The target is methylated-DNA--[protein]-cysteine S-methyltransferase, a DNA repair protein that moves alkyl groups from damaged guanine onto one of its own cysteines. The site of interest spans helices and loops, mixing positively charged and polar side chains with nonpolar patches.

Target sequence: MKKFREKVWALLTKIPAGKVTTYREIARKLGKPNSSRAVGNACNANPKAPRVPCHRVVKSSGEVGGYAMGVKNKIERLESEGIRIRHGKVVEFRGLIFRFK

The binder is a nanobody (VHH), starting from this sequence: QVQLVESGGGLVQAGGSLRLSCAASGSTSSIDLMGWYRQAPGKQRELVAAILRDGGTNYADSVKGRFTISRGNAKNTVYLQMNSLSVEDTAVYYCAAIVTPSGGDPDGGDFQHYWGQGTQVTVSS

All structures and binding effects here are predicted by computation, not measured at the bench. Each step edits the best design so far, called the template. Numbering runs sequentially along each chain and follows no antibody scheme.

## Step 1: D32P and G109Y

Set against the template, D32P with G109Y is predicted to bind far worse. Originally, the binder's CDR1 Asp32 rests against target Asn41, and its CDR3 Gly109 shares a backbone hydrogen bond with target Gly66. The variant cannot be placed reliably, and neither edit can be blamed alone.

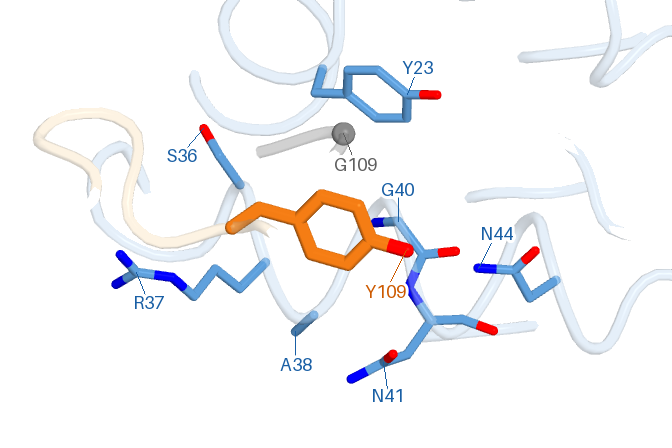
G109Y overlaid on the earlier pose near target Tyr23, Arg37 and Gly40, with the old residue gray, the new orange and the target blue. These views use one predicted model apiece and draw its polar contacts as dashes; only those that persist from model to model count as bonds in the text.

## Step 2: N58I

The N58I variant's predicted affinity stays about level with the template. In CDR2, asparagine touches target Trp9 and Pro47, and isoleucine also reaches Arg5 and Ala45. The wider contact brings no clear benefit, so the edit is dropped.

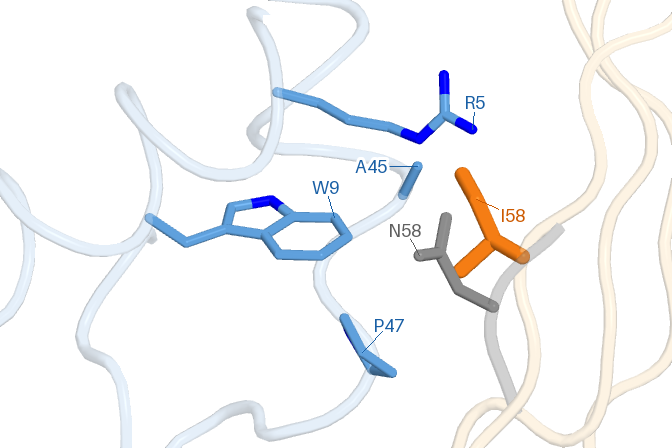
N58I beside target Arg5, Trp9, Ala45 and Pro47.

## Step 3: L33D and Y59I

As a result of L33D and Y59I, predicted affinity falls steeply. The template's Leu33, in CDR1, lies against target Asn44 and Ala45, while its CDR2 Tyr59 grazes target Pro47. Burying a charge in leucine's place may be costly, but the edits are paired and the variant's placement is uncertain.

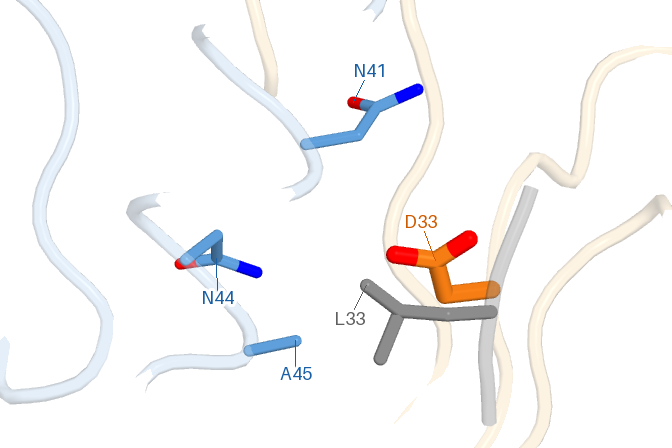
L33D near target Asn41, Asn44 and Ala45.

## Step 4: G108M

Versus the template, G108M is predicted to be a roughly equal binder. This CDR3 glycine brushes target Tyr23, Ser36, Arg37 and Lys59; methionine brushes only Ser36. Binder Gly109 loses its hydrogen bond while framework Tyr37 gains one to target Asn44's backbone, perhaps compensating. The template stays.

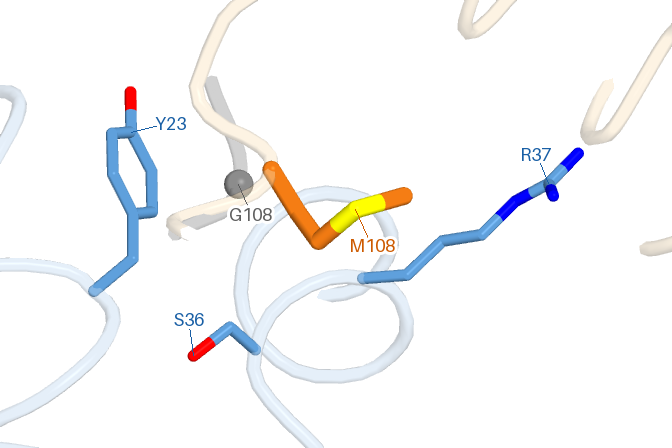
G108M near target Tyr23, Ser36 and Arg37.

## Step 5: L52I and G56D

L52I with G56D comes out about equivalent in predicted binding. In CDR2, residue 52 trades target Ala45 for Arg5. Where glycine only skimmed Arg5, the new aspartate forms salt bridges to it and target Lys3. The cost of shedding water may offset those bridges, and neither edit is kept.

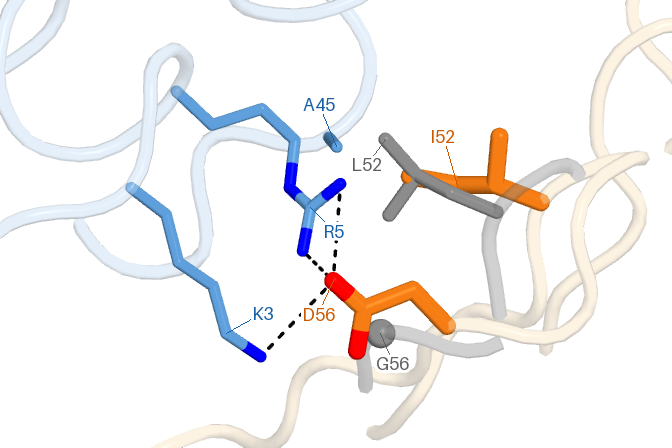
L52I and G56D beside target Lys3, Arg5 and Ala45.

## Step 6: T100Y

The T100Y variant's predicted affinity rises far above the template. Both side chains at this CDR3 position lean on target Arg37, but a broad aromatic ring plausibly suits arginine's flat, charged end better. In the binder's framework, Tyr37 gains a hydrogen bond to target Asn44 and Asp61 a salt bridge to target Lys48, though some CDR3 contacts fade. T100Y carries forward.

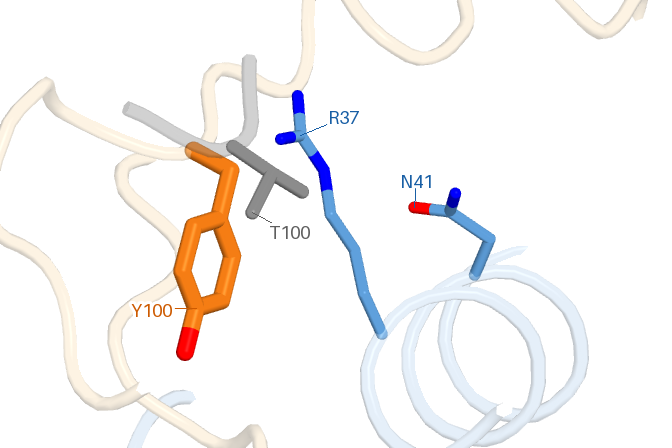
T100Y beside target Arg37 and Asn41.

## Step 7: N58D and G109Y

With N58D and G109Y, computed affinity decreases sharply. Binder residue 58 swaps hydrogen bonds to target Arg5 and Ala45 for salt bridges to Lys3 and Arg5. Binder Tyr109 reaches target Tyr23, Arg37, Gly40 and Asn41 but gives up the backbone bond to Gly66. That loss is a suspect, although neither edit is isolated.

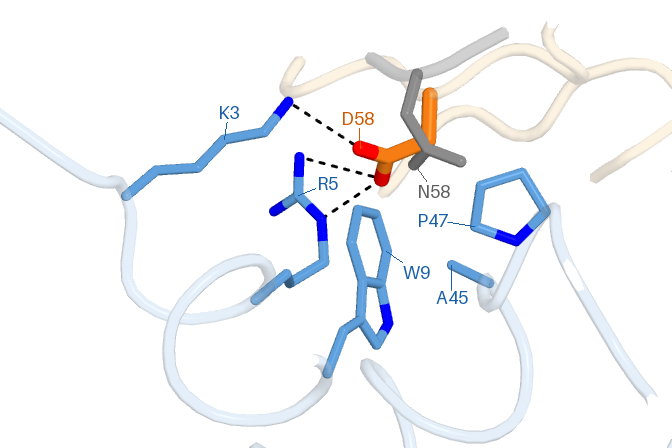
N58D among target Lys3, Arg5, Trp9 and Ala45.

## Step 8: F111D

Versus the template, F111D is modelled as the weaker binder. The CDR3 ring that sat on target Gly40 gives way to an aspartate hydrogen-bonded to target Asn44. One polar bond apparently cannot replace that nonpolar surface.

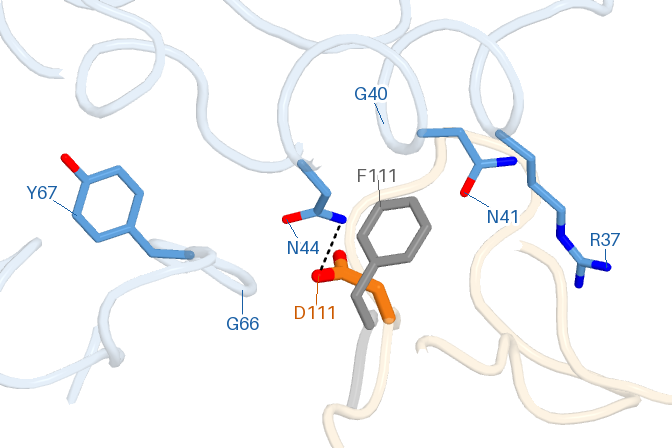
F111D near target Gly40, Asn44 and Tyr67.

## Step 9: P106D

P106D is predicted to be about equivalent to the template and is not retained. The CDR3 proline hardly meets target Ser36, and aspartate finds no lasting partner. Neighbouring binder Asp107 loses its salt bridge to target Arg24, seemingly at little cost.

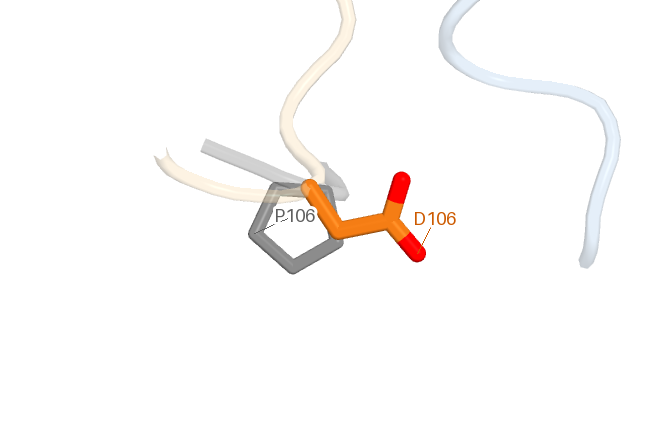
P106D, with no target residue close enough to draw.

## Step 10: G56A and G109Y

With G56A and G109Y, expected affinity sinks far below the template. Alanine, like glycine, only grazes target Arg5. Tyrosine touches target Tyr23, Gly40, Lys59 and Gly66 and hydrogen-bonds to Asn44, yet the backbone bond to Gly66 disappears again. G109Y has now fared badly with three different partners, making it the likely cause.

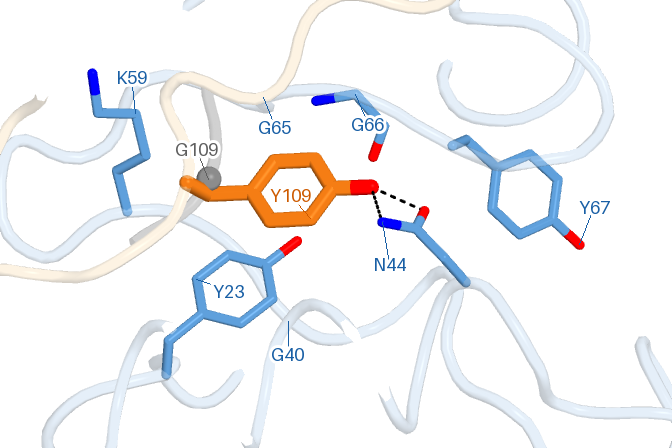
G109Y among target Tyr23, Asn44, Lys59 and Gly66.

## Step 11: P106D and H113V

As a result of P106D and H113V, predicted affinity increases, and both join the template. In CDR3, histidine hydrogen-bonded to target Asn44 and touched Tyr67 and Ala68; valine keeps only Ala68. Binder Asp106 stays peripheral. Since P106D alone was neutral, H113V probably drives the gain, though its reduced contacts do not explain why.

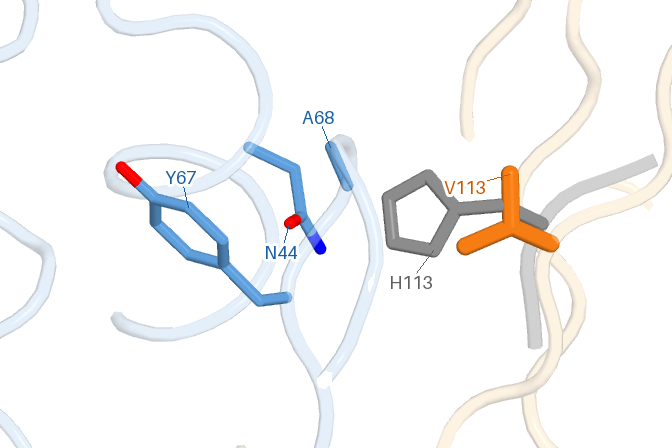
H113V beside target Asn44, Tyr67 and Ala68.

## Step 12: D106A

Versus the template, D106A is predicted to be the stronger binder, and it carries forward. Neither side chain makes much contact. However, binder Gly108 gains a backbone hydrogen bond to target Ser36, while binder Asp105 loses its salt bridge to target Lys59. Alanine may help indirectly, by letting the loop settle differently.

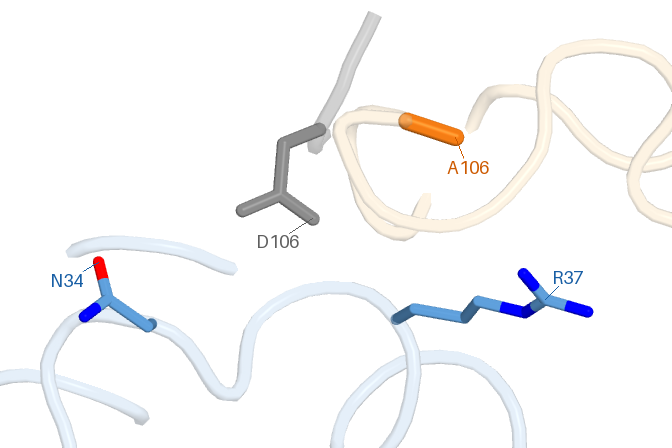
D106A near target Asn34 and Arg37.

## Step 13: G108M

Against the current template, G108M is computed to bind far worse. Methionine presses on target Ser36 and Arg37, but glycine's backbone bond to Ser36 is gone. The same edit was neutral in step 4, before that bond existed, suggesting the loop has since come to depend on glycine here.

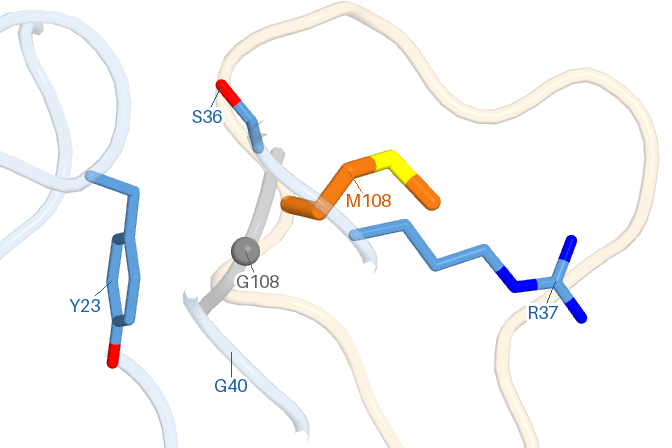
G108M beside target Tyr23, Ser36, Arg37 and Gly40.

## Step 14: G109I

The G109I variant's predicted affinity drops far below the template. Isoleucine holds no steady contact, and the loop's backbone bonds to target Gly66 and Ser36 both vanish. This single edit supports the idea that the position needs glycine's small size or flexibility.

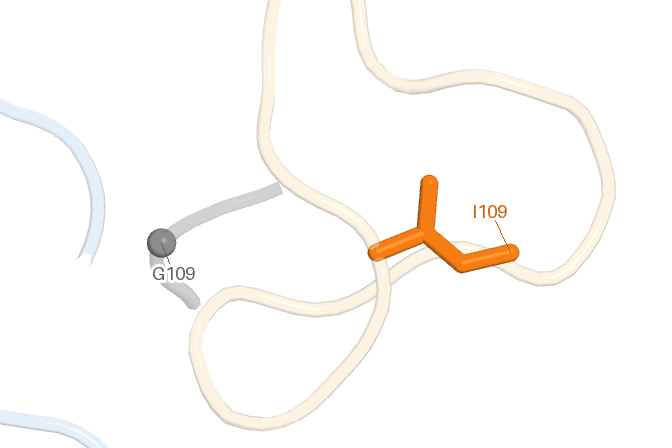
G109I with the old binder overlaid on the new pose and no target residue near enough to draw.

## Step 15: Y100H

As a result of Y100H, modelled affinity decreases. Histidine still lies against target Arg37, as tyrosine did, but its smaller ring probably offers the arginine a poorer surface.

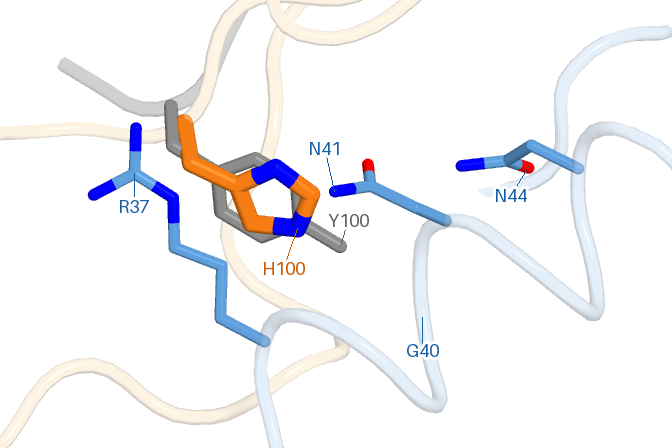
Y100H near target Arg37, Gly40 and Asn41.

## Step 16: N58A

Versus the template, N58A is expected to bind more strongly, and it is kept. Alanine preserves contact with target Trp9 and replaces a hydrogen bond to target Ala45's backbone with simple packing. Since isoleucine was neutral earlier, this patch may prefer a side chain that is both nonpolar and small.

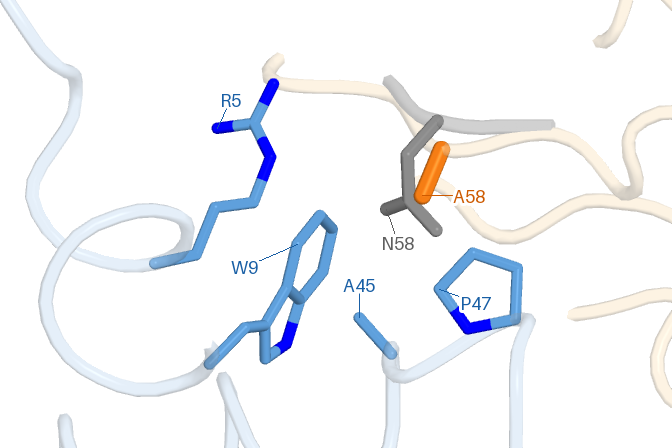
N58A beside target Arg5, Trp9, Ala45 and Pro47.

## Step 17: A50F

A50F comes out worse than the template in predicted binding. Either CDR2 side chain touches target Ala45, but with phenylalanine, binder Leu33 leaves target Asn44 and Ala45 for Asn41. The bulky ring seems to crowd out a useful neighbour.

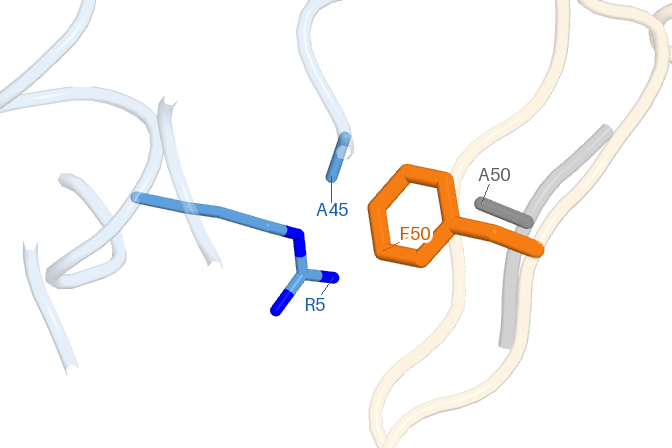
A50F near target Arg5 and Ala45.

## Step 18: F111A

The F111A variant's computed affinity sinks far below the template. Phenylalanine now covers target Asn44, Gly66 and Tyr67, whereas alanine scarcely reaches the first two. Together with F111D, this suggests the spot needs a large nonpolar side chain.

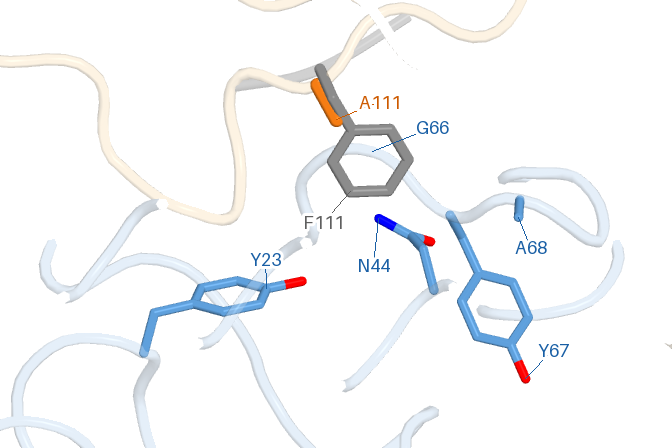
F111A beside target Asn44, Gly66 and Tyr67.

## Step 19: Y100K

With Y100K, predicted affinity decreases. Lysine keeps contact with target Arg37 and adds a hydrogen bond to its backbone. Losing the ring and placing a positive charge beside arginine probably outweigh that bond, and the template stays.

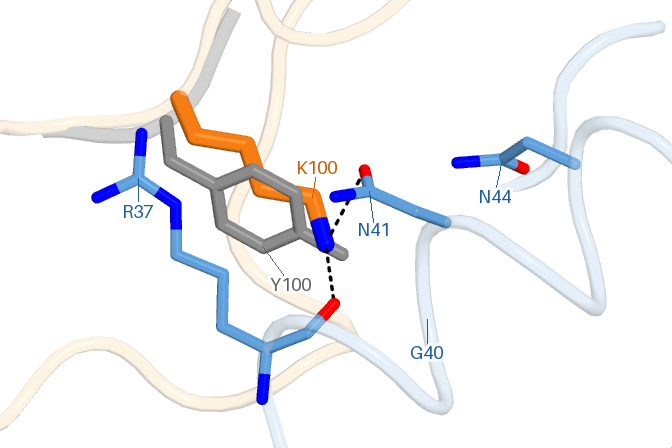
Y100K near target Arg37, Gly40 and Asn41.

## What the predictions favor

The best design overall is: QVQLVESGGGLVQAGGSLRLSCAASGSTSSIDLMGWYRQAPGKQRELVAAILRDGGTAYADSVKGRFTISRGNAKNTVYLQMNSLSVEDTAVYYCAAIVYPSGGDADGGDFQVYWGQGTQVTVSS

It differs from the start by N58A, T100Y, P106A (by way of aspartate) and H113V, and is predicted to bind far better.

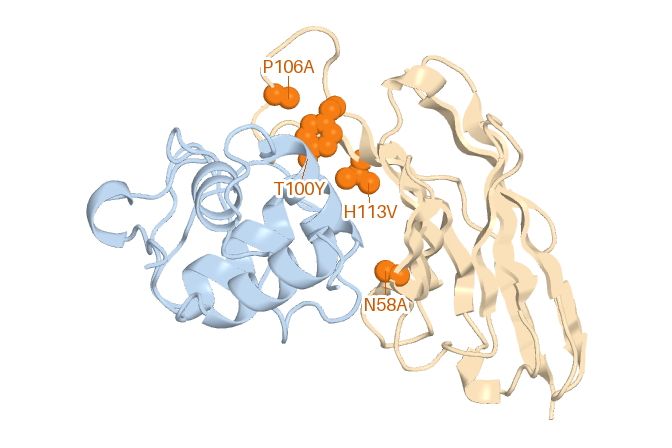
The final complex, with the target pale blue, the binder pale orange and side chains that differ from the start as orange spheres.

The predictions favor a CDR3 with two aromatic side chains: Tyr100 against target Arg37, and Phe111 over target Asn44, Gly66 and Tyr67. Between them, binder Gly108 and Gly109 make backbone hydrogen bonds to target Ser36 and Gly66, while binder Asp107 and Asp110 meet target Lys59. Alanine at 106 and valine at 113 are preferred in this loop, for less certain reasons.

Around target Ala45, the predictions favor closely fitted nonpolar side chains: the binder's Leu33, Ala50 and Ala58, the last also touching target Trp9. They disfavor bulk at binder positions 50 and 109, and at 108 once its backbone bond forms, as well as replacing either aromatic. Extra salt bridges near target Lys3 and Arg5 show no clear benefit, so close fit and intact backbone bonds appear to matter more here than added charge.